# Editing an antibody against an HTH cro/C1-type domain

A glutamate near the start of a helix sits at the heart of this site on an HTH cro/C1-type domain-containing protein. The binder is an antibody Fv. Every structure and outcome here comes from a model, and none from an experiment.

Target: MKTKHYLQRYIAQKVKYLRKKQNMSQEELSERADLGLKYINQLENQNVNLTIHSLEKVISALELTPEEFFNFDSLEASSDPTDSLSLKRVNMKIKQLPVGKREKILTIFEDLLDSL

Starting binder: VH: DVQLQESGPSLVKPSQTLSLTCSVTGDSIKNSEASWIRKFPGNRLEYMGYVDSEGDIYYNPSLKSRISITRDTSKNQYYLDLNSVTTEDTATYYCANGLDAYWGQGTLVTVSA VL: DIVLTQSPATLSVTPGNSVSLSCRASQSISDYLHWYQQKSHESPRLLIKYATRLESGIPSRFSGSGSGTDFTLSINSVETEDFGMYFCQQRLRGTATFGGGTKLEIK

This is the structural model for those sequences.
């Protein structure tokens, strides 16, 4: 496996997933993002040197914030009860707690991790 | 730049199949999208269907029972077949790409006995 | 199906005056509305995409506005080459539809 482009591959897969979820073609997303018509095709095939500026245009064209873009699929992928827990699923469960319980749980986790 | 050119018969008899070709130059259709659109006498436009960049095909529901759209990436061509035509299918037929930014010149097809 | 209603059907204008053409959608289409010009014996020409974005190469006297259901194409100081048919098109995932057109003609 090449070590290059883990993030590029992740972004390509995420854009494809989100685009198809919204029933957009590659050219539709490219044009909505105000990029060249082939841009999303090249992005999804990992044939483009992606810039932060271009990624922000794509995320905006998907009607997401950057936070939503990077977090959204991990939550959905982790909803299967047969999946092993991930850091993101644990974090989501903690965020759903009342503030007092959340703070207590986080303190316990930090103490446990510091003792290892 | 990208150019599209429609070709096919200018006269078709009722009940026959209308078959048109869209030839594309200046870009590969392999990773492109294209539409078929027709203009009736009286200046009404009707979107007939399209092929997306992944090769999936979408039809106007009103035509779905008798329309077929295909492509051949080795020839860089799109095809339109419209079955069981009537005189009401008389129109100028266009292909377009770039999300309908670039249109061919159009070809007039008359359906008459 | 989404129906686009264009008005007026015909608009007569003296060159140099400004005009506005209306397109109304039967349901909200956000900003997925595009404007085309078609002159006699020519293919349609894209003017405005996504309600307000001027296509490259189109003169700045053309502008678009609106969102949701009500859209307007404006031509500031009409020139003689502007006469012809104008169509709106919605393209909201899947098949597209066109309005019935507005004919812009010389007074």
């Amino acid at each position: 496996m090449k070590t290059k482009h883990y993030l590029q591959r992740y972004i390509a897969q995420k854009v494809k997933y989100l685009r198809k979820k919204q029933n957009m073609s590659q050219e539709e997303l490219s044009e909505r993002a105000d990029l060249g018509l082939k841009y999303i095709n090249q992005l999804e095939n990992q044939n483009v040197n992606l810039t932060i500026h271009s990624l922000e245009k794509v995320i905006s064209a998907l009607e997401l914030t950057p936070e939503e873009f990077f977090n959204f699929d991990s939550l959905e992928a982790s909803s299967d009860p047969t999946d092993s827990l991930s850091l993101k699923r644990v974090n989501m469960k903690i965020k759903q707690l009342p503030v007092g319980k959340r703070e207590k749980i986080l303190t316990i986790f930090e103490d446990l991790l510091d003792s290892l | 730049d990208v150019q599209l050119q429609e070709s096919g018969p200018s006269l078709v008899k009722p009940s026959q199949t209308l078959s048109l070709t869209c030839s594309v130059t200046g870009d590969s259709i392999k990773n492109s999208e294209a539409s078929w659109i027709r203009k009736f006498p009286g200046n009404r436009l009707e979107y007939m269907g399209y092929v997306d960049s992944e090769g999936d095909i979408y039809y106007n529901p009103s035509l779905k029972s008798r329309i077929s759209i295909t492509r051949d990436t080795s020839k860089n061509q799109y095809y339109l077949d419209l079955n069981s035509v009537t005189t009401e299918d008389t129109a100028t037929y266009y292909c377009a790409n770039g999300l309908d930014a670039y249109w061919g010149q159009g070809t007039l097809v008359t359906v008459s006995a | 199906d989404i129906v686009l209603t264009q008005s007026p059907a015909t608009l007569s204008v003296t060159p140099g005056n400004s005009v506005s053409l209306s397109c109304r959608a039967s349901q909200s289409i956000s900003d997925y509305l595009h404007w085309y010009q078609q002159k006699s014996h020519e293919s349609p020409r894209l003017l405005i995409k996504y309600a307000t974005r001027l296509e490259s190469g189109i003169p700045s006297r053309f502008s678009g506005s609106g969102s949701g259901t009500d859209f307007t194409l404006s031509i500031n100081s009409v020139e003689t080459e502007d006469f012809g048919m104008y169509f709106c098109q919605q393209r909201l995932r899947g098949t597209a539809t066109f309005g019935g057109g507005t004919k812009l003609e010389i007074k």

Binder residues are marked heavy or light and numbered sequentially along each chain; unmarked residues belong to the target. Each design is built on the running best and compared with it.

## Isoleucine in place of heavy Leu99, serine in place of light Lys49

Heavy Leu99, in CDR-H3, rests against Glu27, Glu28, Glu31 and Leu37. Light Lys49, in the framework, forms a salt bridge with Glu31. Say we make both edits: is a gain, a loss or no real change in binding predicted?

A loss. Isoleucine keeps the same neighbors, but serine falls out of contact, so the missing charge pair is the likelier cause.

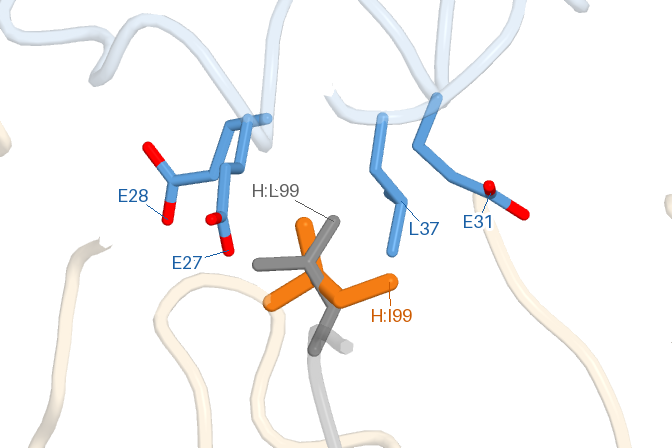
Isoleucine in place of heavy Leu99 near Glu27, Glu28, Glu31 and Leu37, with the old side chain gray, the new one orange and target residues blue. Each close-up shows one of several predicted models, with close polar atoms joined by dashes; the description keeps to bonds found in a majority of the models.

## Threonine in place of heavy Asp27 and heavy Glu33

In CDR-H1, heavy Asp27 pairs with Lys38, while heavy Glu33 hydrogen-bonds to Ser25 and the Glu27 backbone, close to Glu27's like charge. After these edits, is binding modelled as more or less avid?

Less avid, it seems. Heavy Thr33 bonds to Glu27 but not Ser25, and heavy Thr27 only grazes Lys38. Losing that salt bridge may outweigh any relief from repulsion.

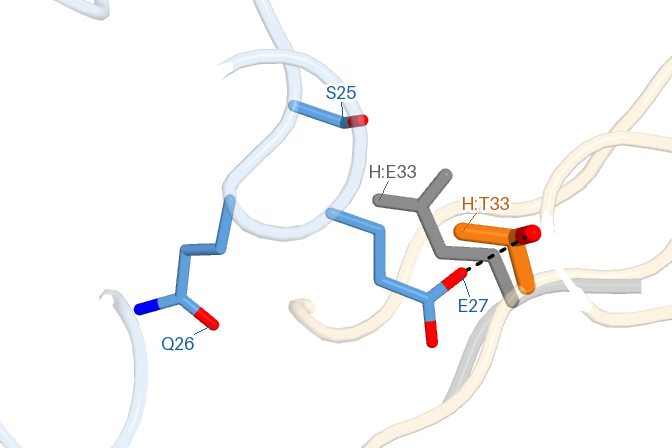
Threonine in place of heavy Glu33, beside Ser25, Gln26 and Glu27.

## Glycine in place of heavy Ser32

Heavy Ser32 hydrogen-bonds to Lys38. Would you expect this edit to push affinity up or down?

Neither direction, by the prediction, and the running best stands. Glycine merely brushes Glu27, suggesting that the serine's bond is dispensable.

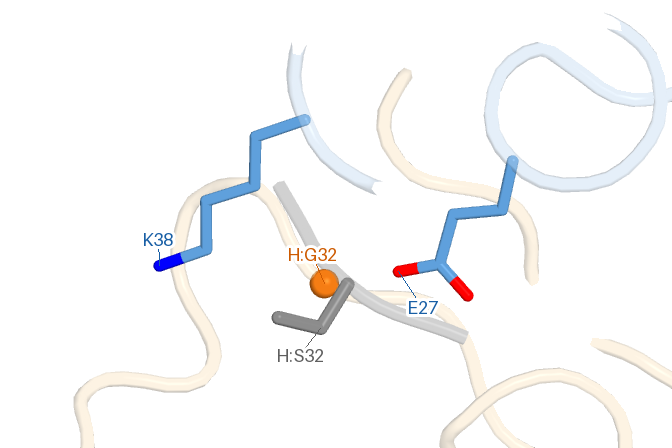
Glycine in place of heavy Ser32, with Glu27 and Lys38.

## Tyrosine in place of light Lys49, tryptophan in place of light Tyr50

Both old residues lean on Glu31, the lysine also pairing with its charge. If these edits were made, would predicted binding suffer?

Yes, badly. The model cannot place the binder reliably. Larger rings may crowd the helix while removing a positive partner for Glu31.

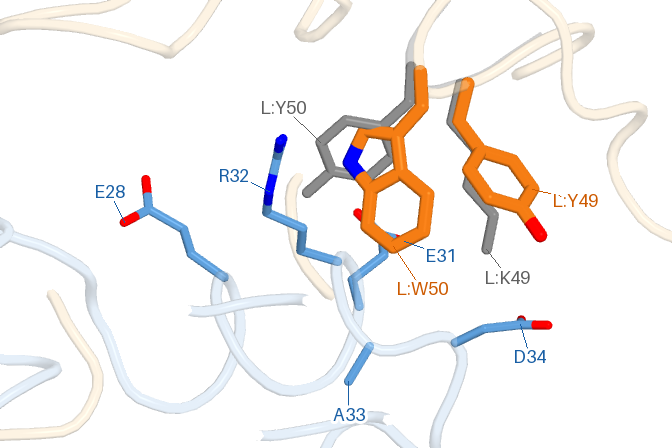
Light-chain tyrosine in place of Lys49 and tryptophan in place of Tyr50, laid onto the earlier pose near target Glu28, Glu31 and Arg32.

## Aspartate in place of heavy Asn31, isoleucine in place of heavy Glu33, phenylalanine in place of light Tyr32

Heavy Asn31 touches Asn41, heavy Glu33 bonds to Ser25 and Glu27, and light Tyr32 bonds to Arg32. Which label fits the prediction: beneficial, detrimental or neutral?

Detrimental. The aspartate lies against Lys38, and isoleucine retains a backbone bond to Glu27. Phenylalanine, lacking a hydroxyl, touches Arg32 without bonding, which is one plausible cost.

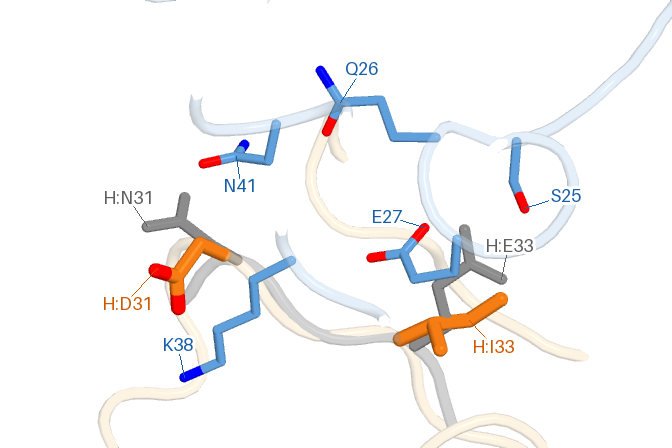
Heavy-chain aspartate in place of Asn31 and isoleucine in place of Glu33, near target Ser25, Glu27, Lys38 and Asn41.

## Phenylalanine in place of light Leu92

This CDR-L3 leucine has no lasting target contact. Say we make the edit: gain, loss or no real change in modelled binding?

A gain, and this becomes the running best. Phenylalanine makes no lasting contact either, but light Gly94 now forms a backbone-to-backbone hydrogen bond with Asn23. The ring may help indirectly by settling the loop.

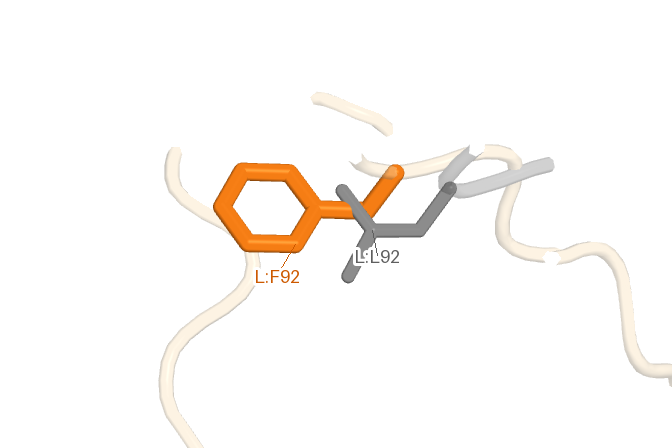
Phenylalanine in place of light Leu92, with no target residue near enough to draw.

## Threonine in place of heavy Asn31, tyrosine in place of heavy Ser53, valine in place of heavy Glu54

Heavy Asn31 contacts Lys38 and Asn41. In CDR-H2, heavy Ser53 bonds to Gln26, and heavy Glu54 forms salt bridges with Lys16, Arg19 and Lys20. Afterward, is predicted binding more or less avid?

Far less avid, with no dependable pose. Valine cannot pair with the basic cluster, a likely cost, though the edits are not separated.

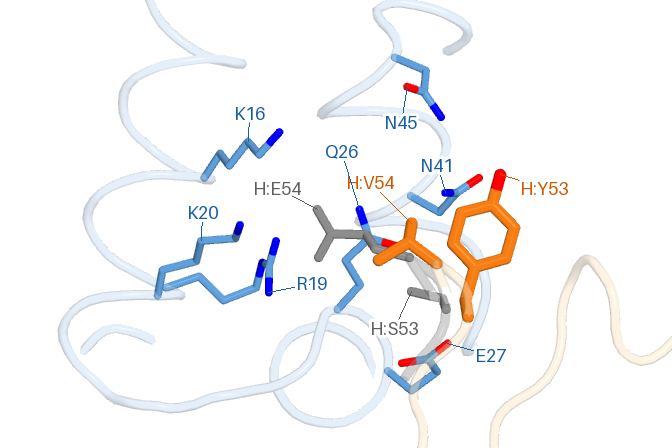
Heavy-chain tyrosine in place of Ser53 and valine in place of Glu54, near target Lys16, Arg19, Lys20 and Gln26.

## Lysine in place of heavy Ser53, glutamine in place of heavy Gly98, arginine in place of light Tyr32

Heavy Ser53 bonds to Gln26, heavy Gly98 skims Glu27 and Leu37, and light Tyr32 holds Arg32. Do you think computed affinity goes up or down?

Sharply down, leaving the pose uncertain. Added bulk, or positive charge near Arg32 and the basic cluster, could be responsible.

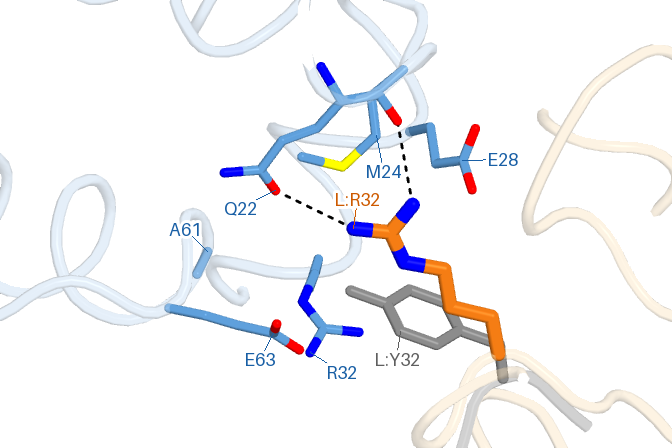
Arginine in place of light Tyr32, near Met24, Glu28 and Arg32.

## Histidine in place of heavy Glu33, arginine in place of light Tyr32, serine in place of light Gly94

The old residues hydrogen-bond to the Ser25–Glu27 stretch, Arg32 and Asn23, respectively. Would modelled binding suffer?

Yes, greatly. Histidine holds only Glu27, serine loses Asn23, and the new arginine lies against Met24, perhaps repelled by the target's Arg32. Heavy-chain contacts with Lys38 and Leu37 slip too.

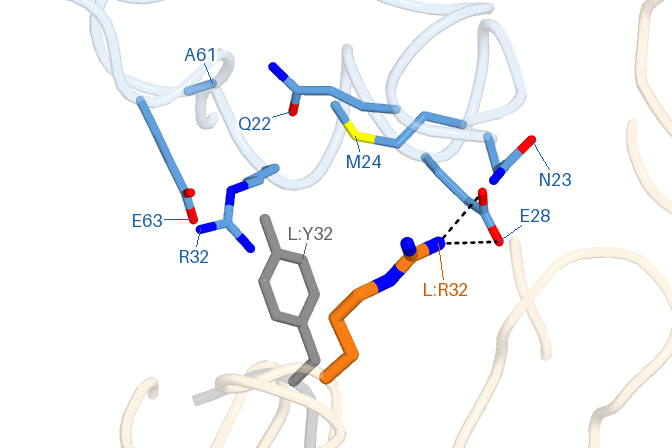
Arginine in place of light Tyr32, among Asn23, Met24, Glu28 and Arg32.

## Aspartate in place of heavy Asn31, glutamine in place of light Gly94

Heavy Asn31 touches Asn41 and bonds through its backbone to Lys38; light Gly94 bonds to Asn23. Is the predicted effect beneficial, detrimental or neutral?

Beneficial, and both edits join the running best. Aspartate forms a salt bridge with Lys38, while glutamine rests on Asn23 without the backbone bond. The charge pair is a plausible but unisolated source of the gain.

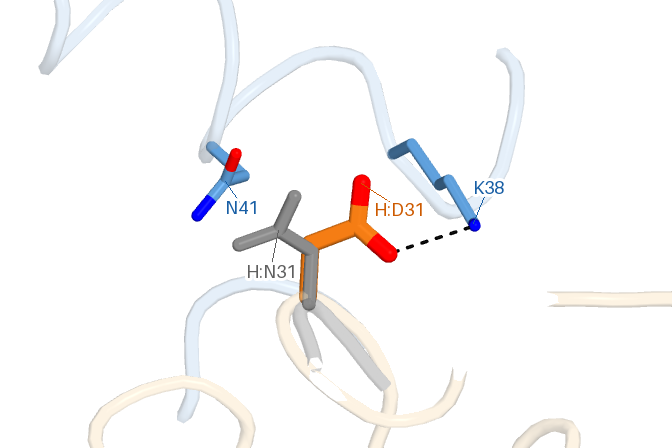
Aspartate in place of heavy Asn31, beside Lys38 and Asn41.

## Glycine in place of heavy Asp31, phenylalanine in place of light Tyr32, asparagine in place of light Lys49

The old residues hold Lys38, Arg32 and Glu31, respectively. Say we edit all three: is a gain, a loss or no real change expected?

A loss. Glycine gives up its salt bridge, phenylalanine loses the bond to Arg32, and asparagine offers Glu31 only a hydrogen bond. Each could contribute.

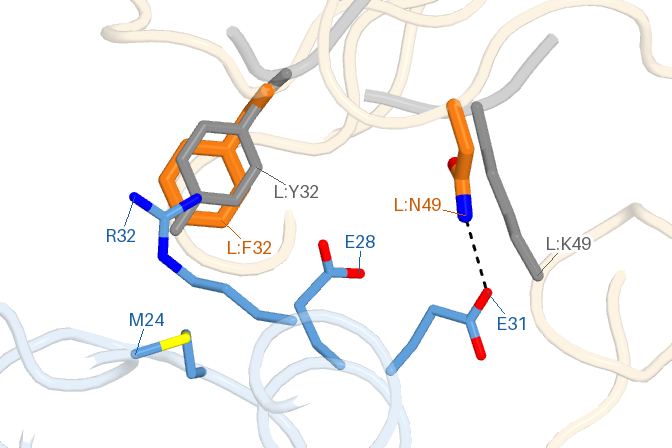
Light-chain phenylalanine in place of Tyr32 and asparagine in place of Lys49, near target Glu28, Glu31 and Arg32.

## Asparagine in place of heavy Glu33, isoleucine in place of heavy Leu99

Heavy Glu33 bonds to Ser25 and, through its backbone, Glu27; heavy Leu99 spans Glu27, Glu28, Glu31 and Leu37. Is the edited binder predicted to bind more or less avidly?

Much less avidly. Asparagine loses both bonds, isoleucine misses Leu37, and several light-chain contacts with Glu28 disappear. The center of the interface seems to have shifted.

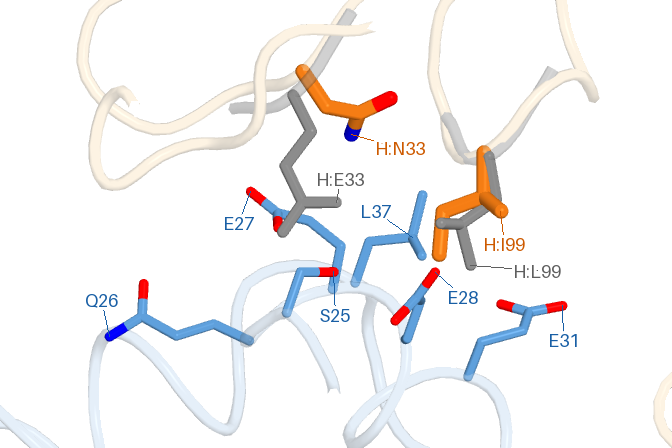
Heavy-chain asparagine in place of Glu33 and isoleucine in place of Leu99, near target Ser25, Glu27, Glu28 and Leu37.

## Tryptophan in place of heavy Glu54, serine in place of light Asp31

Heavy Glu54 pairs with the basic cluster, and light Asp31, in CDR-L1, with Arg32. What is your guess for predicted affinity, up or down?

Far down, and no trustworthy pose emerges. Both edits remove negative charges facing positive ones, probably weakening both flanks of the interface.

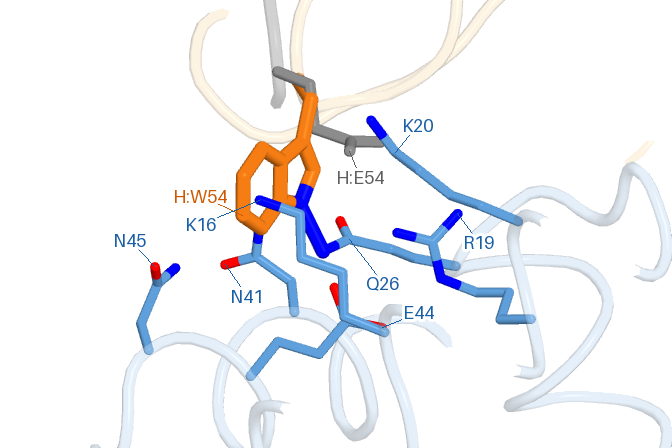
Tryptophan in place of heavy Glu54, near Lys16, Arg19 and Lys20.

## Glycine in place of heavy Glu33, arginine in place of heavy Ala101, glycine in place of light Gln94

Heavy Glu33 bonds to Ser25 and Glu27 despite the latter's like charge. Heavy Ala101 has no stable contact, and light Gln94 touches Asn23. Would computed binding suffer?

No, it improves, making this the running best. Heavy Gly33 keeps the backbone bond to Glu27 without the repulsion, and heavy Arg101 forms a salt bridge with Glu31. The restored light Gly94 scarcely reaches Asn23. Better charge matching probably helps, though the credit cannot be divided.

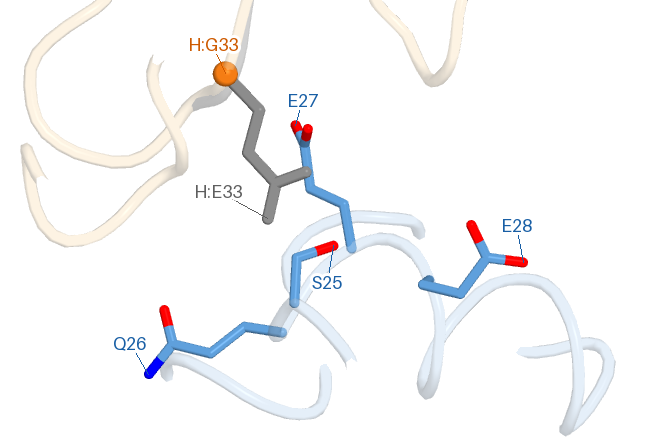
Glycine in place of heavy Glu33, beside Ser25, Gln26, Glu27 and Glu28.

## Serine in place of heavy Asp52, proline in place of heavy Ser53

Heavy Asp52 grazes Ser25, and heavy Ser53 bonds to Gln26. Choose a label for the prediction: beneficial, detrimental or neutral?

Detrimental. The new serine still only grazes Ser25, while proline sits against Gln26 and Glu27 but cannot donate a hydrogen bond. That may matter, as may lost light-chain contacts with Glu28 and Glu31.

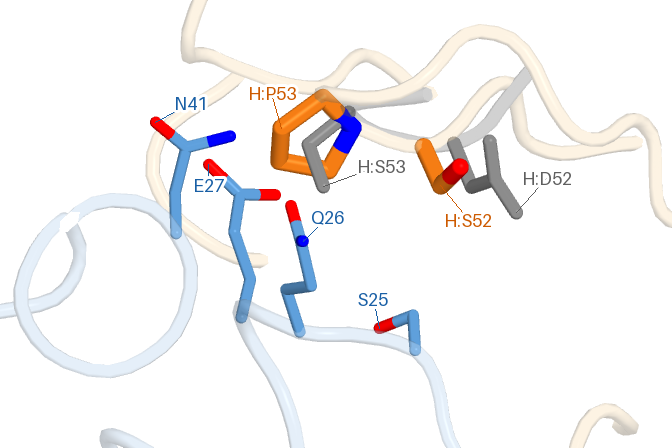
Heavy-chain serine in place of Asp52 and proline in place of Ser53, near target Ser25, Gln26 and Glu27.

## Valine in place of heavy Glu54, glutamate in place of light Asp31

Heavy Glu54 pairs with Lys16, Arg19 and Lys20; light Asp31 pairs with Arg32, near the like-charged Glu63. Say we make both edits: gain, loss or no real change in predicted binding?

A large loss. Valine only brushes Gln26 and Asn41, and the longer glutamate loses Arg32 despite keeping its charge. New CDR-L3 contacts with Arg32 and Glu63 apparently cannot replace those salt bridges.

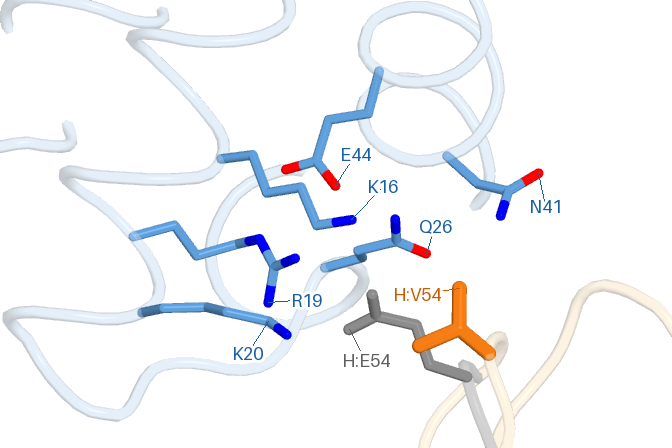
Valine in place of heavy Glu54, near Lys16, Arg19, Lys20, Gln26 and Asn41.

## What this target wants

The best design carries aspartate in place of heavy Asn31, glycine in place of heavy Glu33, arginine in place of heavy Ala101 and phenylalanine in place of light Leu92. It is predicted to bind far better than the start, with moderate confidence in its interface.

Final binder: VH: DVQLQESGPSLVKPSQTLSLTCSVTGDSIKDSGASWIRKFPGNRLEYMGYVDSEGDIYYNPSLKSRISITRDTSKNQYYLDLNSVTTEDTATYYCANGLDRYWGQGTLVTVSA VL: DIVLTQSPATLSVTPGNSVSLSCRASQSISDYLHWYQQKSHESPRLLIKYATRLESGIPSRFSGSGSGTDFTLSINSVETEDFGMYFCQQRFRGTATFGGGTKLEIK

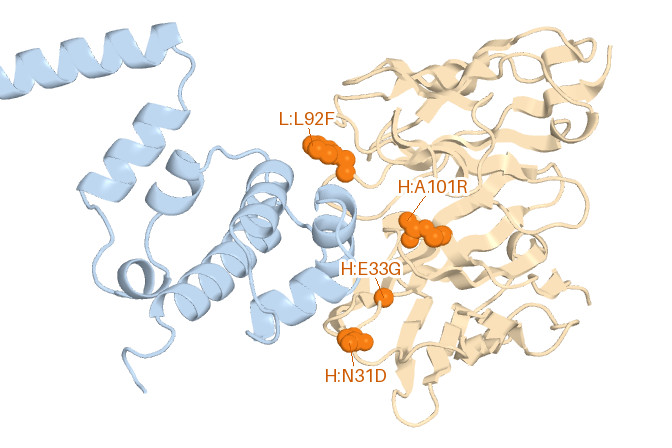
The final complex, with the target pale blue, the binder pale orange and side chains that differ from the start as orange spheres.

The predictions favor matching each charged patch with its opposite. Heavy Glu54 meets Lys16, Arg19 and Lys20; heavy Asp27 and heavy Asp31 meet Lys38; light Asp31 meets Arg32. The acidic middle suits positive side chains, with light Lys49 and heavy Arg101 at Glu31, and light Arg91 at Glu28.

Between these, the favored design has heavy Gly33 bonding through its backbone to Glu27, heavy Leu99 reaching Leu37, a small hydroxyl at heavy Ser53 for Gln26, and light Tyr32 and light Tyr50 against Glu28 and Arg32. Light Phe92 seems to help indirectly.

The predictions disfavor neutralizing heavy Glu54 or light Lys49, replacing light Tyr32, and enlarging heavy Ser53 or light Tyr50, although each warning rests on edits made in combination.